Designing a minibinder against an Acuticoccus DUF3168 domain-containing protein

Target sequence: MSDARHALLAEVHRVLLADGTLGSLLAGPGVFDGVPQGAAYPFVSIGEVRSGALDGDDPPTVEHRIELIVNSRAAGRREASDIADRVRMVLEGEAMAPAGHRMVSMRHRDTDVTASRDGRAYRARLRFRALTEAN

Starting binder: GKEELERKIAKGLRKTFGDKIKKILFPTKETPEEIDIDVIVVAQKPNGINKQFSLKKIFPQNWSDKLLNEFLKILIKDVRKFIKEVLS

This is the structural model for those sequences.
Amino acid sequence: MSDARHALLAEVHRVLLADGTLGSLLAGPGVFDGVPQGAAYPFVSIGEVRSGALDGDDPPTVEHRIELIVNSRAAGRREASDIADRVRMVLEGEAMAPAGHRMVSMRHRDTDVTASRDGRAYRARLRFRALTEAN
Amino acid sequence: GKEELERKIAKGLRKTFGDKIKKILFPTKETPEEIDIDVIVVAQKPNGINKQFSLKKIFPQNWSDKLLNEFLKILIKDVRKFIKEVLS
Repeated sequence: MSDARHALLAEVHRVLLADGTLGSLLAGPGVFDGVPQGAAYPFVSIGEVRSGALDGDDPPTVEHRIELIVNSRAAGRREASDIADRVRMVLEGEAMAPAGHRMVSMRHRDTDVTASRDGRAYRARLRFRALTEAN
Repeated sequence: GKEELERKIAKGLRKTFGDKIKKILFPTKETPEEIDIDVIVVAQKPNGINKQFSLKKIFPQNWSDKLLNEFLKILIKDVRKFIKEVLS
């Protein structure tokens, strides 16, 4: 049985790929766990993921802190921001069912948008808190 | 320690909100000097989708009832607003 982190990331990947509006904003499929060499801009990648059991009510809950990264080469920050807004809407709005687990909640925590040092790229980093329980 | 603080916070929330709160969780961190409380409250919309709220506060290890009660006052106010929004 895959652990809660693996199951959650697979489901996040699936839900993002399934969203037609997000797909229209990205080059090709455009959602990557590992970014392939030569990936076409814009794209979304999965960044840092941290998971840990929480104190609190039963049944036991695992917290996952997930980073998603929007990568854009547009002339300004609007493209990265629009993609980030859509990613947020999809992940907070979609029913998710990680294999062997129950999705308790997904919440966006923050987004920051930065330009690259050469000014030729923009990156939006979205951070989420997800809560899961084992089935 | 953090366990007593967590227990008192959970008790205050359950006394006020009962079953309107689906889950109370604590991704709390602790050092010898401080308790970094992070309270997560989960409530469910009529359509079945769960929403979460959180509030953070750093407490000294020798925290007082006065400090706890001040935090609880803010927490309850914010959770009431959160629950109203979720259930509306």

All structures and changes in binding described here are computer predictions, with no laboratory measurement behind them.

1. Q: What does L25N/K51T, in the binder's first and third strands, do to the starting design?

A: The modelled interface deteriorates sharply, and no reliable pose emerges. L25 rests against target L54, G56, T61 and L131, whereas K51 only grazes target S105. Putting a polar amide on that largely nonpolar patch is the likelier cause, though the changes are not tested separately. The starting design remains the incumbent.

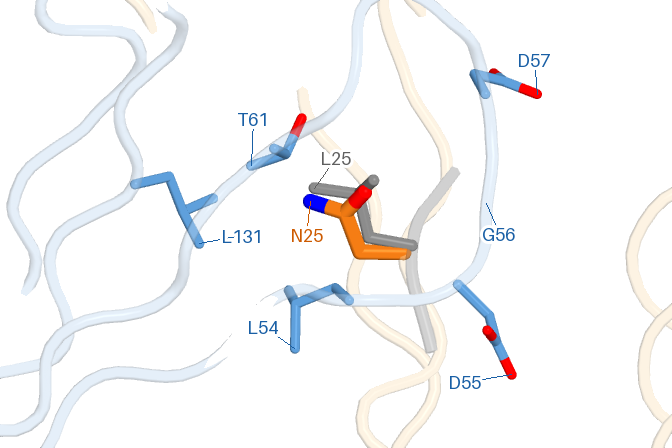
L25N overlaid on the earlier pose near target L54, G56, T61 and L131, with the old side chain gray, the new one orange and target residues blue. The close-ups each come from a single predicted structure, whose polar contacts are dashed; a bond that most other predictions lack is treated as absent in the text.

2. Q: How does the binder respond to I24H/F26L/I40Y, in its first two strands?

A: The modelled interaction gets much weaker, leaving no trustworthy pose. In the incumbent, the backbones of I24 and F26 hydrogen-bond to those of target D57 and D55, and I40 lies against target R129 and L131. New side chains could disturb that backbone pairing, or tyrosine could crowd the space isoleucine fills.

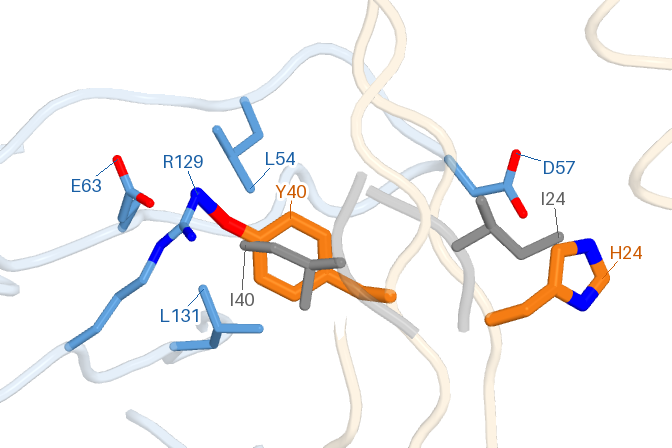
I40Y and I24H, with target L54, D57, R129 and L131.

3. Q: What follows from K23N/D38Q/Q52Y, one change in each strand?

A: The modelled interface deteriorates severely and the binder cannot be placed with confidence. K23 normally forms a salt bridge with target E133, hydrogen-bonds to target T61 and the P59 backbone, and leans on target D57. Binder D38 pairs with target R65 and R129, while Q52 hydrogen-bonds to target S105 and the R129 backbone. Removing two complementary charges and a flexible amide offers several possible causes.

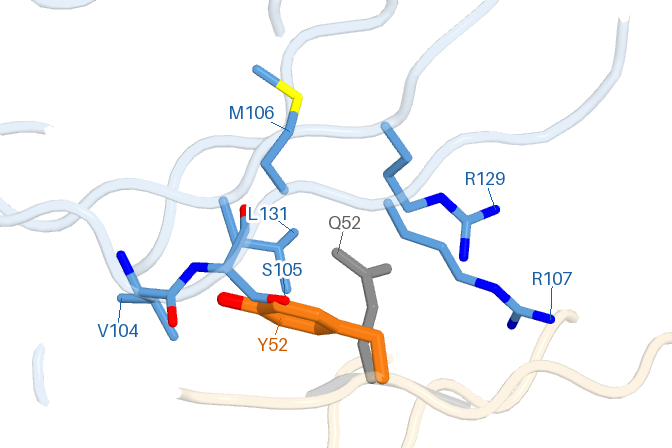
Q52Y overlaid on the earlier pose, near target S105, R107 and R129.

4. Q: What about Q52N/S54Q, both in the third strand?

A: The modelled interface holds about level, and the incumbent stays. The shorter N52 keeps the hydrogen bond to target S105 but gives up glutamine's other contacts. Binder Q54 reaches farther than serine and hydrogen-bonds to target R129, perhaps compensating. Binder L25 also loses touch with target G56 and L131, and I40 with target R129, at no evident net cost.

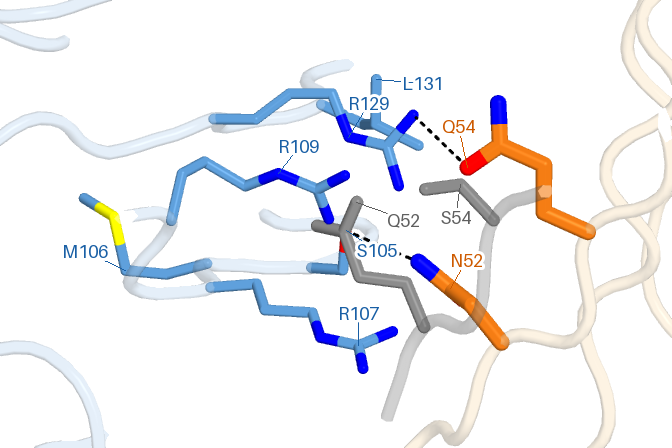
Q52N and S54Q, with target S105, R107 and R129.

5. Q: How does I24K/Q52M/F53M, in the first and third strands, fare?

A: A far weaker modelled interaction results, without a dependable pose. Methionine resembles Q52 in length but lacks its hydrogen-bonding amide. I24K puts a charge on the stretch that pairs with target D57. F53 only brushes target R107, though it might matter to the binder's own fold. Any of these could contribute.

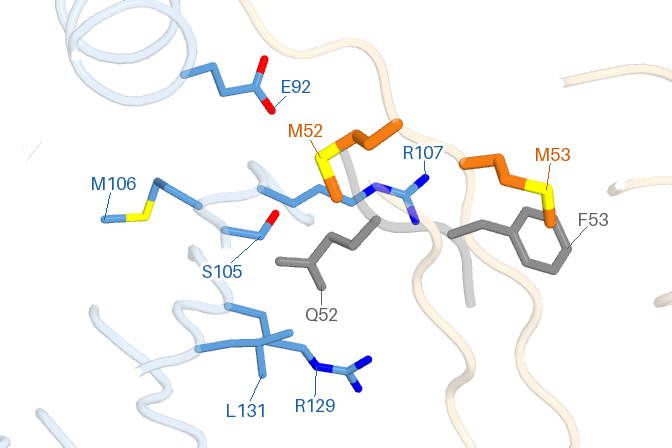
Q52M and F53M overlaid on the earlier pose, near target S105, R107 and R129.

6. Q: What happens with I24V in the first strand and P32K/N62D in the loops?

A: The modelled interaction is essentially unchanged, so nothing is carried forward. V24 keeps both of isoleucine's backbone hydrogen bonds to target D57, plausibly because both residues are beta-branched and suit a strand. Neither loop position touches the target steadily, before or after. Binder Q52 gains a contact with target L131.

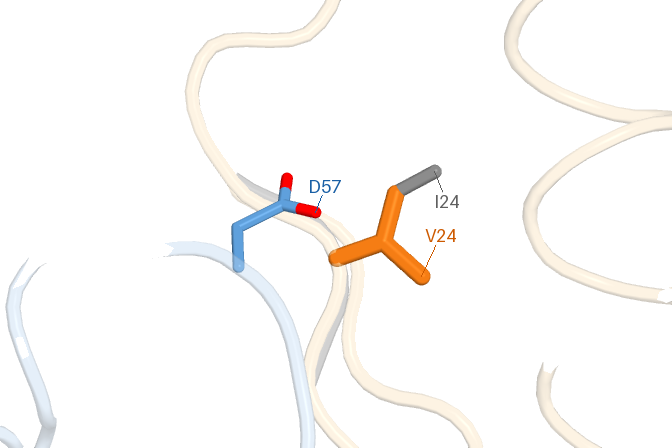
I24V beside target D57.

7. Q: What is the effect of R14E/F26L/Q52F, spanning the first helix and two strands?

A: The modelled interface deteriorates greatly, and no convincing pose is found. Binder R14 forms a salt bridge with target D57, so glutamate would turn attraction into repulsion. Phenylalanine cannot supply Q52's side-chain hydrogen bonds, and F26L adds a third suspect.

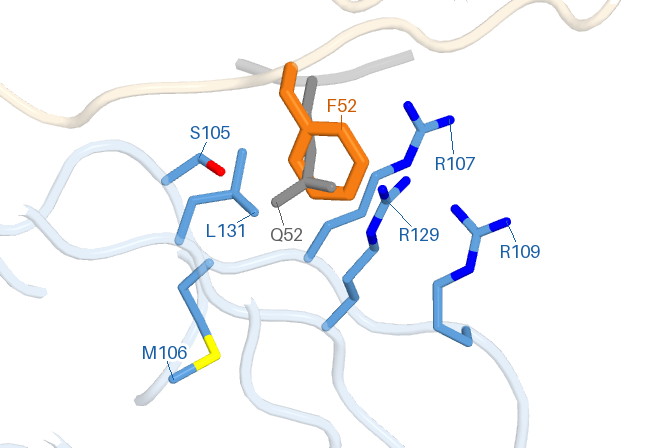
Q52F, with target S105, R107 and R129.

8. Q: And K23E/F26L, both in the first strand?

A: The modelled interaction weakens drastically, and the pose becomes uncertain. K23E would place an acid between target D57 and E133, where lysine's positive charge fits naturally. That is a plausible explanation, but F26L has also appeared in two earlier failures and cannot be cleared.

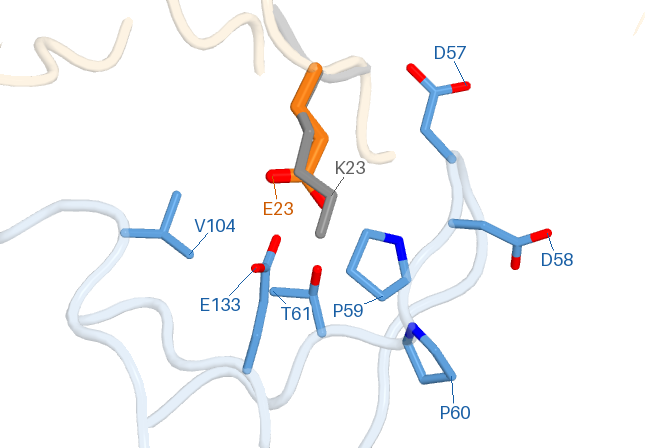
K23E overlaid on the earlier pose, near target D57, P59, T61 and E133.

9. Q: Where does E6K/K23Y/Q52M, in the first helix and two strands, lead?

A: It leads to a much poorer modelled interface with no reliable pose. Binder E6 sits near the like-charged target D55, so lysine looks reasonable there. Any benefit may be swamped by losing K23's charge and Q52's amide.

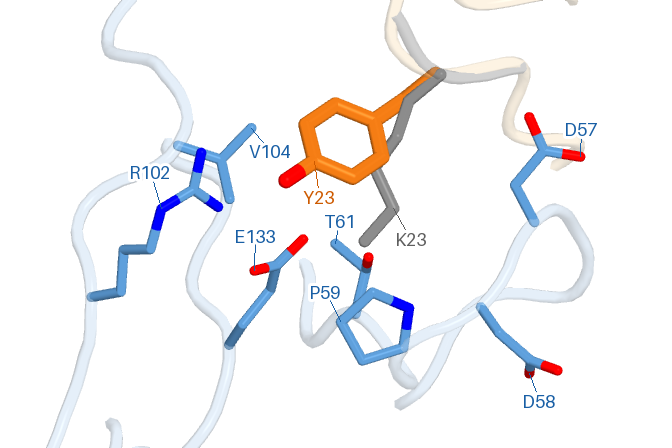
K23Y overlaid on the earlier pose, near target D57, T61 and E133.

10. Q: How do three consecutive third-strand changes, Q52R/F53R/S54D, play out?

A: The modelled interface deteriorates markedly, and the binder finds no settled placement. These positions lie near target R107 and R129. Aspartate could suit that basic surface, but the two added arginines probably repel it.

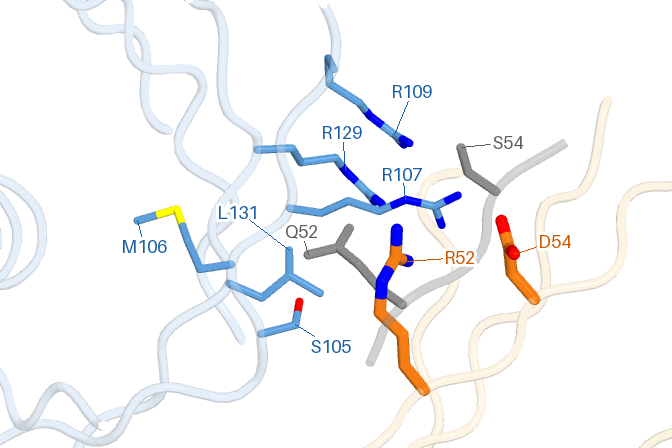
Q52R and S54D, with target R107, R109 and R129.

11. Q: What comes of K2R in the first helix together with V42F in the second strand?

A: The modelled interaction gets weaker, and the incumbent stands. R2 preserves lysine's salt bridge to target D55, and F42 rests on target V104 as valine did. Binder L25 and I40 lose some packing, perhaps displaced by the larger ring. Yet the same contacts vanish harmlessly in trial 4, so they do not settle the cause.

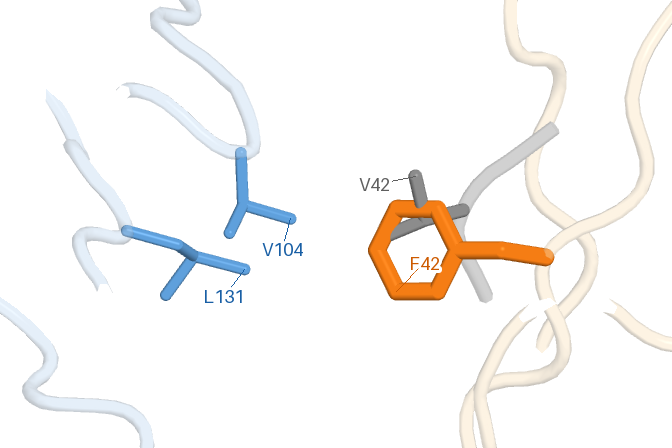
V42F, with target V104 and L131.

12. Q: What does E6I/D36E, in the first helix and second strand, bring?

A: The modelled interface deteriorates. I6 removes the charge clash with target D55 but makes no steady contact, and position 36 makes none with either acid. Binder K2 loses its salt bridge to target D55 and I40 its packing on target L131, while Q52 gains contact with that leucine. These shifts give no firm explanation.

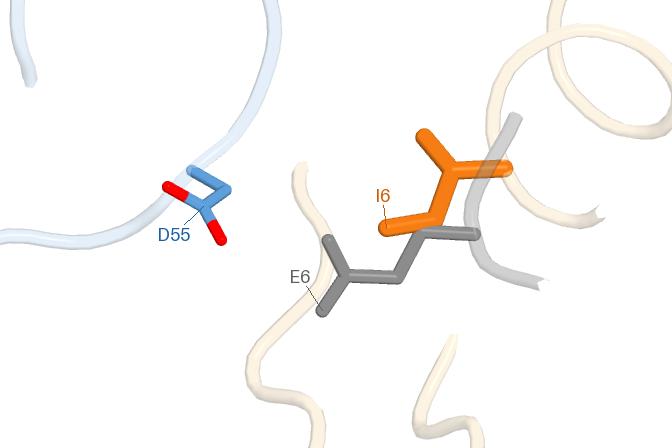
E6I beside target D55.

13. Q: How does the design take K23Y/Q52W, in the first and third strands?

A: The modelled interaction gets far weaker, and no credible pose remains. Bulky rings replace two flexible polar side chains. Tyrosine cannot make K23's salt bridge to target E133, and tryptophan may fit poorly among target S105, R107 and R129.

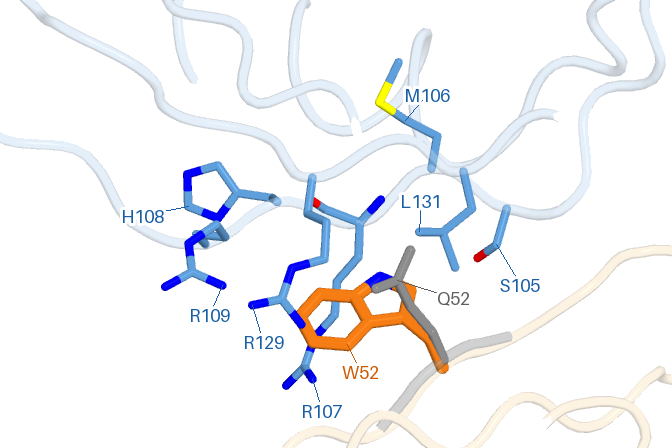
Q52W overlaid on the earlier pose, near target S105, R107 and R129.

14. Q: What results from A10H/D38E/Q52E, in the first helix and the second and third strands?

A: The modelled interface improves, and this becomes the incumbent. H10 hydrogen-bonds to target D57, where alanine made no steady contact. E52 keeps the hydrogen bond to target S105 and adds salt bridges to target R107 and R129, a natural match for an acid of glutamine's length. E38 retains the salt bridge to target R129 but loses that to R65. Binder F26 gains packing on target G56, while L25 leaves target L131. The new polar contacts may explain the gain, but no single change can claim it.

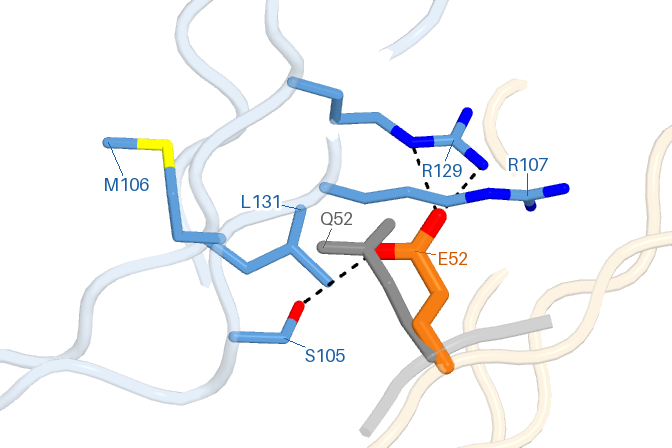
Q52E, with target S105, R107 and R129.

15. Q: What does K23Q/E38I/E52Y, across all three strands, do to this incumbent?

A: The modelled interface deteriorates steeply, with no dependable pose. All three changes neutralize a salt-bridging residue: K23 pairs with target E133, E38 with target R129, and E52 with target R107 and R129. The combined loss is probably too much.

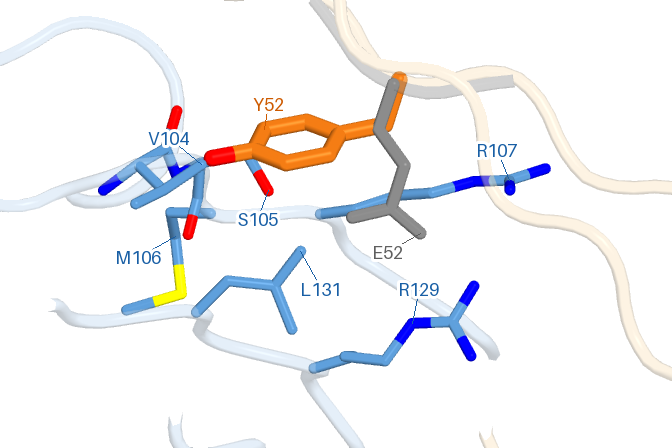
E52Y overlaid on the earlier pose, near target S105, R107 and R129.

16. Q: How does E6L/P27A, in the first helix and first strand, turn out?

A: The modelled interaction gets stronger, and both changes join the incumbent. L6 only grazes target D55, ending the like-charge contact, and A27 touches target L54 more lightly than proline. Binder K29 no longer sits close to the like-charged target R65, though K2 loses its salt bridge to target D55. Less repulsion may help, but E6I also removed the acid in a variant that fared worse. Leucine's better fit to a helix, or a strand freed of proline, could make the difference.

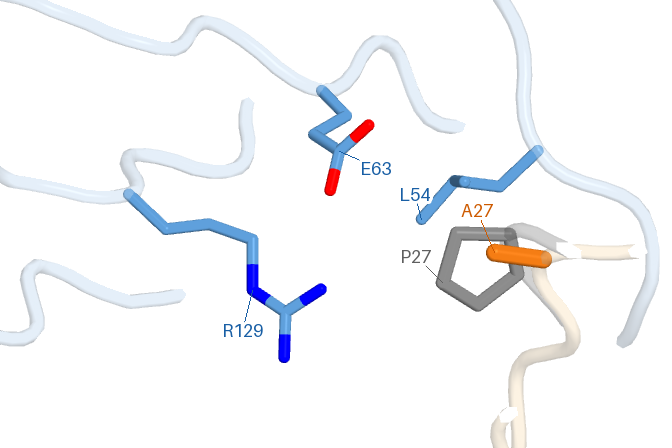
P27A, with target L54, E63 and R129.

17. Q: What if H10A/E38D/E52Q restores three starting residues?

A: The modelled interface stays much the same, and the incumbent is kept. A10 loses the hydrogen bond to target D57. D38 still pairs with target R129 and avoids E38's closeness to the acidic target E63. Q52 trades its salt bridges for broader packing and a hydrogen bond to the target R129 backbone. Binder K2 and L6 gain contacts with target D55, and I40 with target L54. With L6 and A27 present, the trial 14 changes appear dispensable as a set.

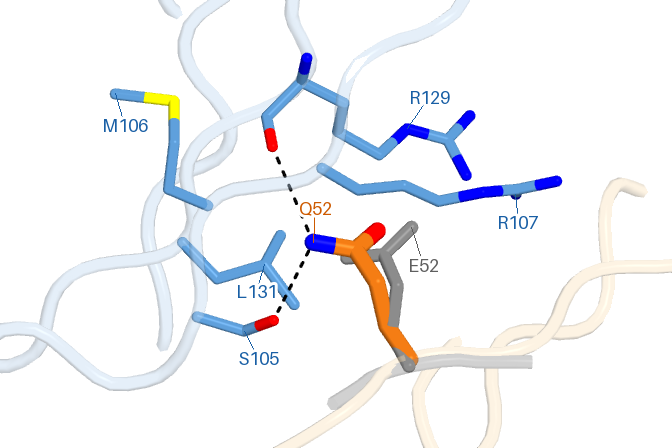
E52Q, with target S105, R107, R129 and L131.

18. Q: What is the outcome of K23R/E52N, in the first and third strands?

A: The modelled interaction gets much weaker. R23 keeps the salt bridge to target E133 and rests on target P59, but loses lysine's hydrogen bonds and its packing on target D57. N52 only skims target S105 and R107, and binder S54 loses a hydrogen bond to target R107. Asparagine was tolerated alongside Q54 in trial 4, so either that partner mattered or arginine fits poorly despite its charge.

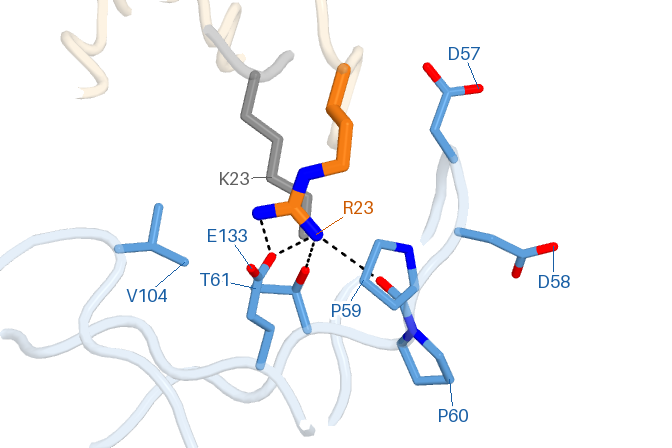
K23R, with target D57, P59, T61 and E133.

The best design is the incumbent from trial 16, carrying E6L/A10H/P27A/D38E/Q52E. Its modelled interface is confidently predicted and much improved over the start.

Final binder: GKEELLRKIHKGLRKTFGDKIKKILFATKETPEEIDIEVIVVAQKPNGINKEFSLKKIFPQNWSDKLLNEFLKILIKDVRKFIKEVLS

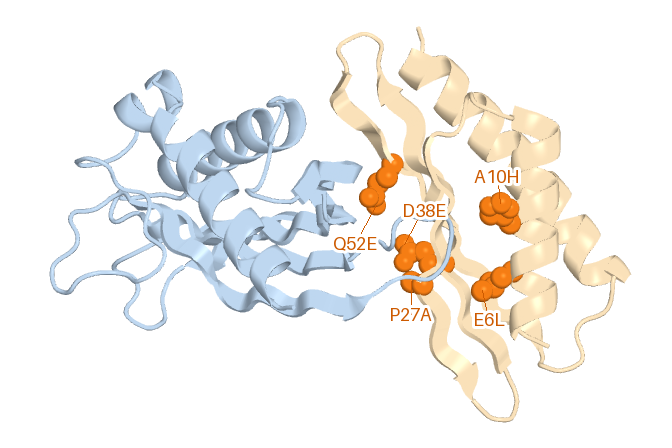
The final complex, with the target pale blue, the binder pale orange and side chains that differ from the start as orange spheres.

Against this target, the predictions favor a binder that pairs the backbone of positions 24 and 26 with the target's D55–D57 loop, using isoleucine or valine at 24 and retaining F26. They favor R14 and K23 facing target D57 and E133, and nonpolar L25, I40 and V42 against target L54, the R129 side chain and V104, respectively. Binder N50 adds a hydrogen bond to the target V104 backbone. Near target R107 and R129, they favor an acid at 38 and glutamate or glutamine at 52. L6 and A27 help as a pair, while H10 appears optional.

The predictions argue against replacing K23, even with arginine, reversing R14's charge, making position 25 polar, enlarging 40 or 42 to aromatic rings, or putting aromatic, methionine or basic side chains at 52. Each of these was tried only alongside other changes, so the individual warnings remain inferences.